# Reading substitutions in a minibinder against a DUF1877 family protein

Target, a DUF1877 family protein from Bacillales: MGHDISSYNEMGQEIGYIRFTKGDMLAPLFYDLFDANEYYAGVSGTGEVATLPLIQIKKALAAYSKLQAKDFGNKGNQEFLLWQREEMAKFINSCLQTARKEGAVNVFFG

Starting minibinder, 89 residues: SSFDVNEFIDDLSIKYKRVQKAPGNPMETEAFKKALRNTMLYTYDEVKDYFTPDELAIIQRLADDPTPENFEAYKAVAARARARLAAAQ

Computed backbone of the complex, before any changes:
């Protein structure tokens, strides 16, 4: 139970990883940033790989940058929420670095 | 907030089947194995309350090494756990 989301360059090397536990409200938000709701299966992702072009990664970064503190929730451990927010940014930025060089990234939604 | 044993069993079984059906792409195979391993790792504190130590070892072996032999052993553990849950209702 939980979402294991990983990104890969064209050589198949993992360039990023993020995990959301069951019931984490940030999981639907993260899928929405990538316009990837078709890969959301409830307690996990679908186990499919999406090829996300550079333009879609740029849109995800732009959407992430518009988020306010309230969009990440106000309940629970604040250190964990800040860490998870930073993990989301790291994932998006590593995708962007790779997609600038290679045109796209492959993302596994597990 | 409540842990669901049947949901865990179903999720782990699905993730095992994804490993077995991986299209021979090493990237996808490793991604499926990581998802299976991390499901056990990050749910362990909840899972441990529903299984004996010997049963947990079998589940962990599947998560670490998803072979057909380890899946057969896991299925027996899963069947016993479902039966215990049904008897408690």
């Amino acid at each position: 139970m939980g979402h294991d989301i990983s990104s890969y360059n064209e050589m198949g090397q993992e360039i990023g990883y993020i995990r959301f536990t069951k019931g984490d409200m940030l999981a639907p938000l993260f899928y929405d940033l990538f316009d990837a709701n078709e890969y959301y299966a409830g307690v996990s992702g679908t186990g499919e790989v999406a090829t996300l072009p550079l333009i879609q990664i740029k849109k995800a970064l732009a959407a992430y940058s518009k988020l306010q503190a309230k969009d990440f929730g106000n309940k629970g451990n604040q250190e964990f929420l800040l860490w998870q927010r930073e993990e989301m940014a790291k994932f998006i930025n590593s995708c962007l670095q790779t997609a600038r060089k290679e045109g796209a990234v492959n993302v596994f939604f597990g | 907030s409540s842990f669901d044993v049947n949901e865990f069993i179903d999720d782990l079984s699905i993730k095992y089947k994804r490993v077995q059906k991986a299209p021979g792409n090493p990237m996808e195979t490793e991604a499926f194995k990581k998802a299976l391993r991390n499901t056990m790792l990050y749910t362990y504190d909840e899972v441990k309350d529903y299984f004996t130590p010997d049963e947990l070892a079998i589940i962990q072996r599947l998560a670490d090494d998803p072979t057909p032999e380890n899946f057969e052993a896991y299925k027996a553990v899963a069947a016993r756990a479902r039966a215990r849950l049904a008897a408690a209702q």

The target site combines strand residues, including D4, Y8, Y17, R19, V49 and F108, with loops bearing M1, K22 and V43 to T46. The binder meets it mainly through its first two helices. All structures and binding outcomes here are a model's in silico predictions, not measurements.

Each mutant is built on and compared with the working design, the best so far.

## E28Y

Problem. Binder E28, in helix 2, rests against target V49. How does tyrosine compare?

Solution. The mutant outperforms in silico and becomes the working design. Y28 keeps V49, adds packing against target Y8 and hydrogen-bonds to target N106. A ring probably suits this largely nonpolar patch better than a carboxylate.

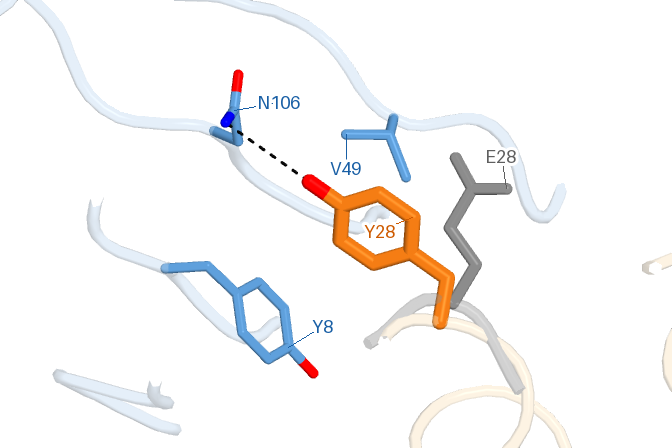
E28Y, with the old side chain gray, the new one orange, and target Y8, V49 and N106 blue. Each close-up shows one of several predicted models, with close polar atoms joined by dashes; only those that persist from model to model count as bonds in the text.

## K34Y

Problem. Binder K34, in helix 2, forms a salt bridge with target E14 and lies against target Y17. What does tyrosine do here?

Solution. Binding becomes far less likely, by the model, which finds no reliable arrangement for the complex. Tyrosine cannot supply the charge that pairs with E14, a plausible cause. K34 stays.

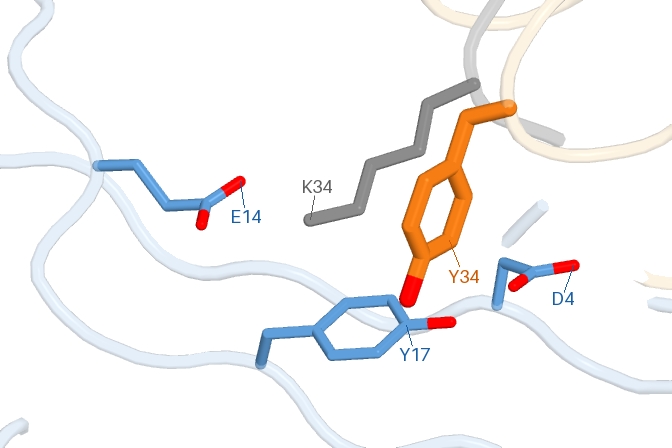
K34Y overlaid on the earlier pose, with target D4, E14 and Y17.

## D4S/R18W

Problem. Binder D4, in a loop, grazes target M1 and K22. Binder R18, in helix 1, hydrogen-bonds to the backbone of target G45 and T46 and packs against T46 and G47. How do serine and tryptophan fare?

Solution. The predicted result is about level, so neither is kept. S4 brushes only K22. W18 retains the T46 bond and spreads over target G45 to G47, F108 and G110. Elsewhere, binder D11 loses a bond to target S44, and binder A35 loses contact with target D4. Gains and losses may cancel.

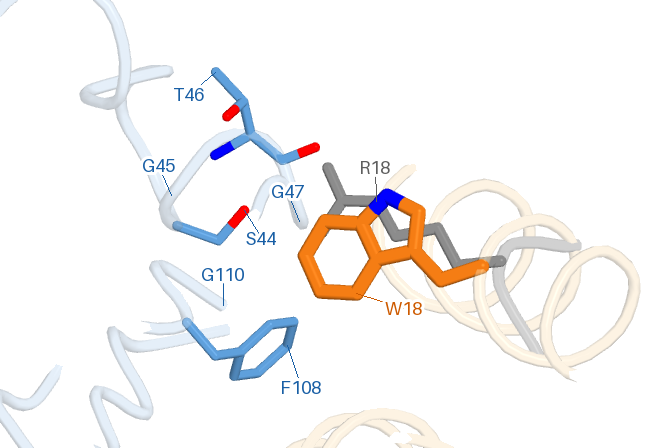
R18W beside target S44 to G47, F108 and G110.

## E7S/A31L

Problem. Binder E7, in helix 1, forms a salt bridge with target K22 and touches target V43. Binder A31, in helix 2, sits on target F108. What follows from shrinking one and enlarging the other?

Solution. The pair underperforms badly in silico, gives no trustworthy complex and is dropped. Serine gives up the charge, and leucine may crowd F108; either could be responsible.

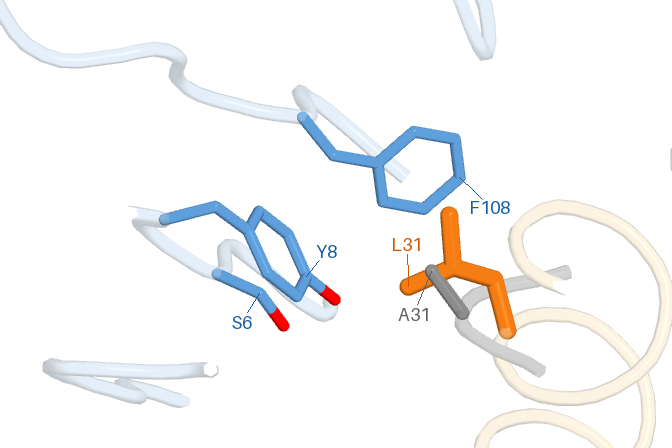
A31L near target S6, Y8 and F108.

## Y28R/Y42H

Problem. In helix 2, binder Y28 contacts target Y8, V49 and N106, while binder Y42 lies against target R19. What happens with arginine and histidine?

Solution. By the model, this mutant is much less likely to bind, and its placement is uncertain. Arginine may suit the nonpolar patch poorly, and histidine offers R19 a smaller ring, but their effects cannot be separated. Both tyrosines remain.

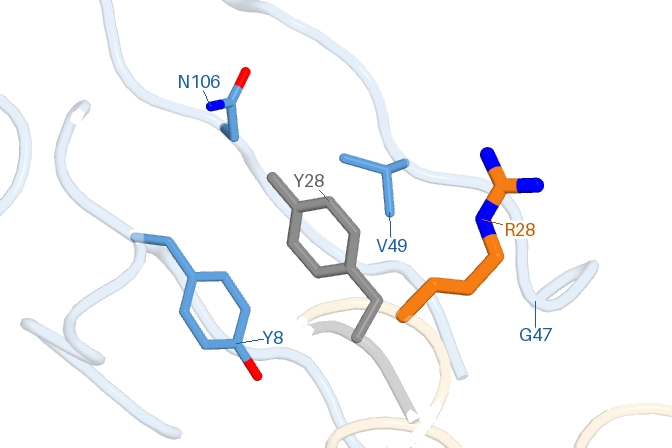
Y28R among target Y8, G47, V49 and N106.

## M27F/T43N

Problem. Binder M27, in a loop, touches target G12, and binder T43, in helix 2, touches target M1. What do phenylalanine and asparagine bring?

Solution. Performance in silico is essentially unchanged, and the working design stands. F27 still touches G12, while N43 hydrogen-bonds to the M1 backbone. The substitutions may each matter little, or may offset one another.

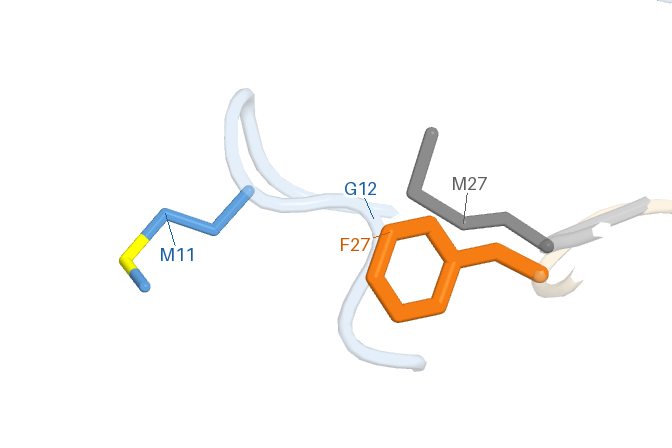
M27F next to target M11 and G12.

## A35D

Problem. Binder A35, in helix 2, nestles against target D4 and F108. How does aspartate compare?

Solution. It underperforms by a wide margin in silico, with no dependable docking, so alanine stays. A carboxylate here would probably be repelled by target D4 and partly buried beside an aromatic ring.

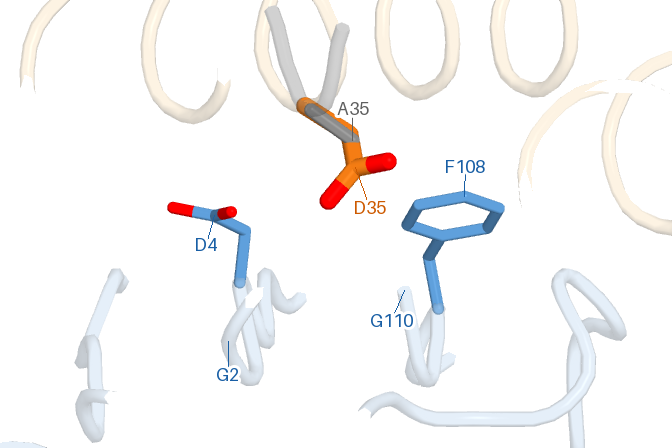
A35D with target G2, D4, F108 and G110.

## K15Y/Y28K

Problem. Binder K15, in helix 1, hydrogen-bonds to the backbone of target G2. Binder Y28 contacts target Y8, V49 and N106. What if they trade residue types?

Solution. The model makes binding far less likely and cannot settle on a complex, so the swap is discarded. Losing either the amine near G2 or the ring near Y8 could account for this.

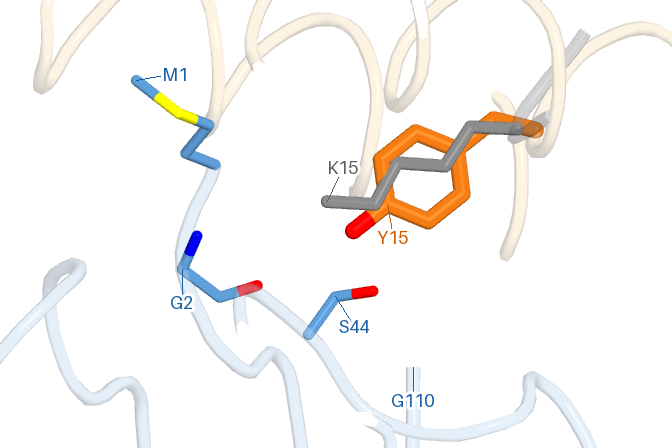
K15Y overlaid on the earlier pose, with target M1, G2, S44 and G110.

## K15V

Problem. Valine alone replaces binder K15, the helix 1 partner of the target G2 backbone. What is the effect?

Solution. In silico the mutant underperforms severely, with no credible binding geometry. This isolates position 15, which keeps its lysine. A long, flexible hydrogen-bond donor seems to matter, and valine is also a poor helix former.

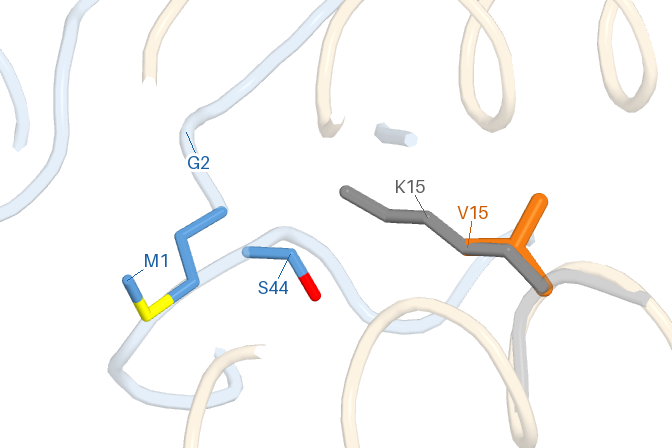
K15V overlaid on the earlier pose, with target M1, G2 and S44.

## F3L/D11W

Problem. Binder F3, in a loop, packs against target M1. Binder D11, in helix 1, touches target M1 and V43 and hydrogen-bonds to target S44 and the M1 backbone. How do leucine and tryptophan fare?

Solution. Together they are much less likely to bind, by the model, and yield no reliable structure of the complex. Tryptophan may be too bulky and cannot mimic aspartate's bonds, though leucine could contribute too. Neither is adopted.

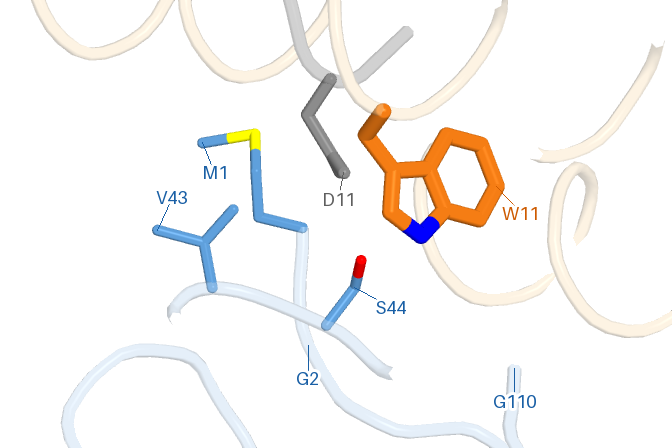
D11W amid target M1, G2, V43, S44 and G110.

## D4R/F8L

Problem. Binder loop residue D4 grazes target M1 and K22, and binder F8, in helix 1, only brushes M1. What do arginine and leucine change?

Solution. The mutant underperforms sharply in silico, cannot be placed with confidence and is set aside. Such light contacts do not explain this. Arginine might repel K22, or leucine might unsettle the binder's own packing.

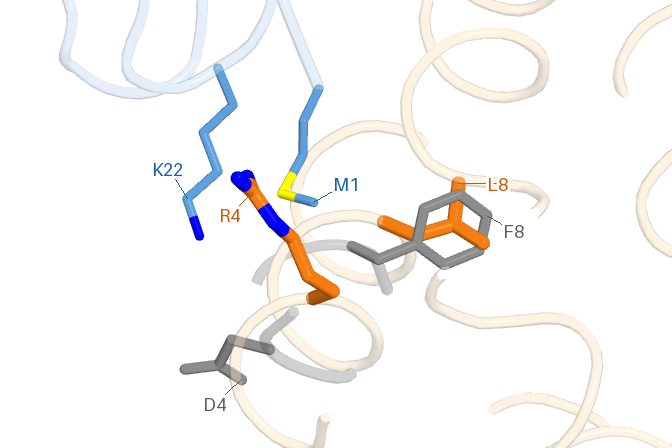
D4R/F8L overlaid on the earlier pose, with target M1 and K22.

## N38S

Problem. Binder N38, in helix 2, hydrogen-bonds to target D4 and Y17. How does serine compare?

Solution. Binding is less likely, by the model, and asparagine is retained. S38 keeps the D4 bond but not the one to Y17, and binder D11 loses its bond to target S44. Serine is probably too short to bridge D4 and Y17.

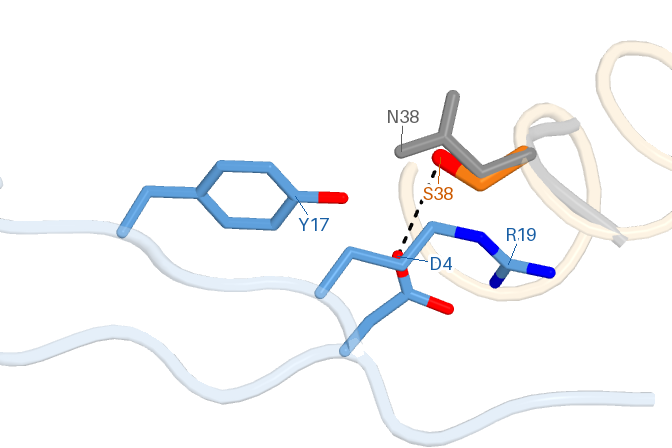
N38S facing target D4, Y17 and R19.

## R18S

Problem. Binder R18, in helix 1, lies along target T46 and G47 and bonds to the backbone of target G45 and T46. What does serine do?

Solution. The mutant underperforms greatly in silico, so R18 stays. S18 bonds to the G47 backbone, and the interface rearranges: binder I14, K15 and K21 gain contacts with target T46, G110 and E48 respectively, while binder D11 leaves target V43 and binder F32 leaves target F108. Since tryptophan was tolerated alongside D4S, covering this loop may require a large side chain.

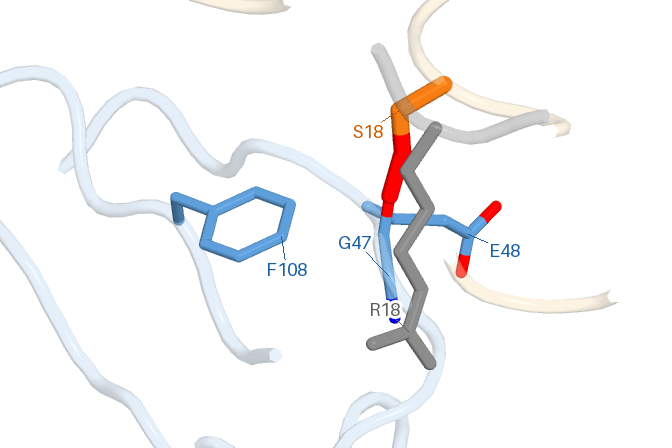
R18S, with the old binder overlaid on the new pose, beside target G47, E48 and F108.

## D4N/A35G

Problem. Binder loop residue D4 skims target M1 and K22, and binder A35, in helix 2, packs against target D4 and F108. What happens with asparagine and glycine?

Solution. By the model, the pair is far less likely to bind, and it is not kept. N4 makes the same light contacts, but G35 loses F108 and scarcely reaches target D4. The bond from binder D11 to target S44 also disappears. Glycine, which removes a methyl group and loosens helices, is the likelier cause, though it is not tested alone.

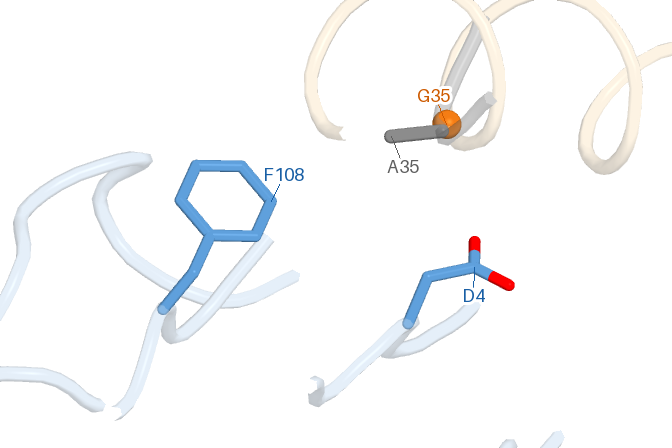
A35G opposite target D4 and F108.

## T43N/D49K

Problem. In helix 2, binder T43 touches target M1, while binder D49 has no lasting target contact. How do asparagine and lysine fare?

Solution. This mutant outperforms in silico and becomes the working design, carrying both substitutions. N43 hydrogen-bonds to the M1 backbone, and K49 has no stable target partner. The same bond formed in M27F/T43N without a net gain, so it cannot take sole credit. K49 might act through overall charge or helix stability.

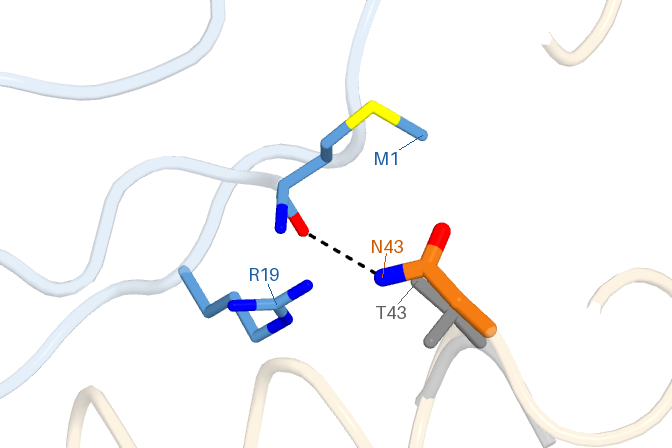
T43N near target M1 and R19.

## Y28W

Problem. In the working design, binder Y28 in helix 2 packs against target Y8 and V49. How does tryptophan compare?

Solution. The model rates it much less likely to bind and offers no convincing complex, so tyrosine stays. The larger ring system may not fit, which suggests that aromatic character alone is insufficient.

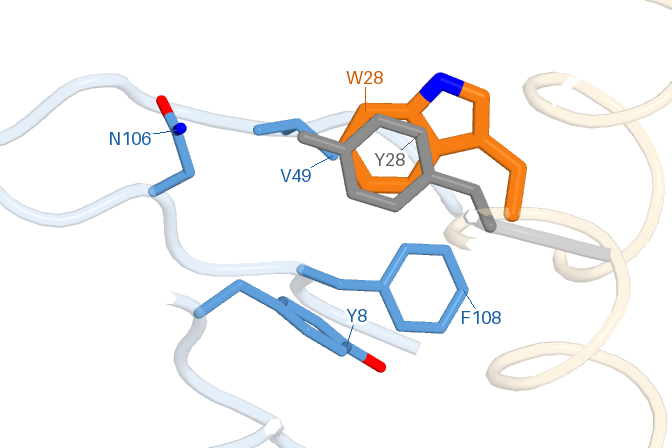
Y28W among target Y8, V49, N106 and F108.

## The resulting design

The best design is E28Y/T43N/D49K: SSFDVNEFIDDLSIKYKRVQKAPGNPMYTEAFKKALRNTMLYNYDEVKKYFTPDELAIIQRLADDPTPENFEAYKAVAARARARLAAAQ

It far outperforms the starting binder in silico, and its interface is predicted with confidence.

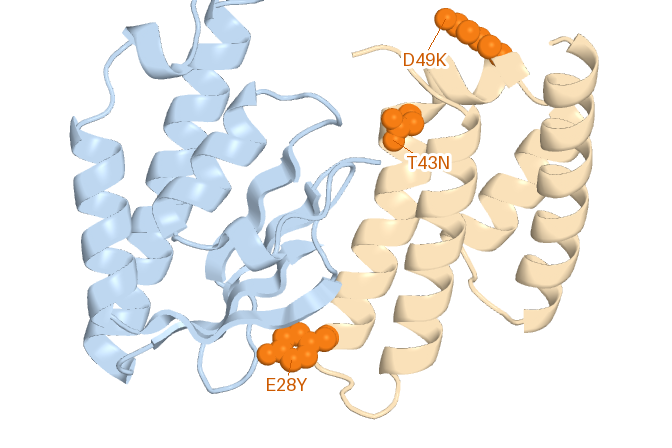
The final complex, with the target pale blue, the binder pale orange and the substituted side chains as orange spheres.

## What the target wants

On the target's strands, the predictions favor closely fitted side chains: tyrosine at binder position 28 against target Y8 and V49, alanine at 35 beside target D4, and asparagine at 38 bridging target D4 and Y17. Binder A31 and F32 cover target F108, and binder Y42 meets target R19, although none is tested singly.

At the target's loops, the predictions favor charge pairing and backbone hydrogen bonds. Binder K34 pairs with target E14, and binder E7 with target K22. Binder D11, T39 and N43 bond to the target M1 backbone, and binder K15 to that of target G2. Binder position 18 appears to need a large residue, such as arginine, across target G45 to G47.

The predictions disfavor tryptophan at binder position 28, aspartate at 35, tyrosine at 34, valine at 15 and serine at 18 or 38. Positive charge at 28, leucine at 31, tryptophan at 11 and glycine at 35 also look unfavorable, but each is seen only alongside another substitution.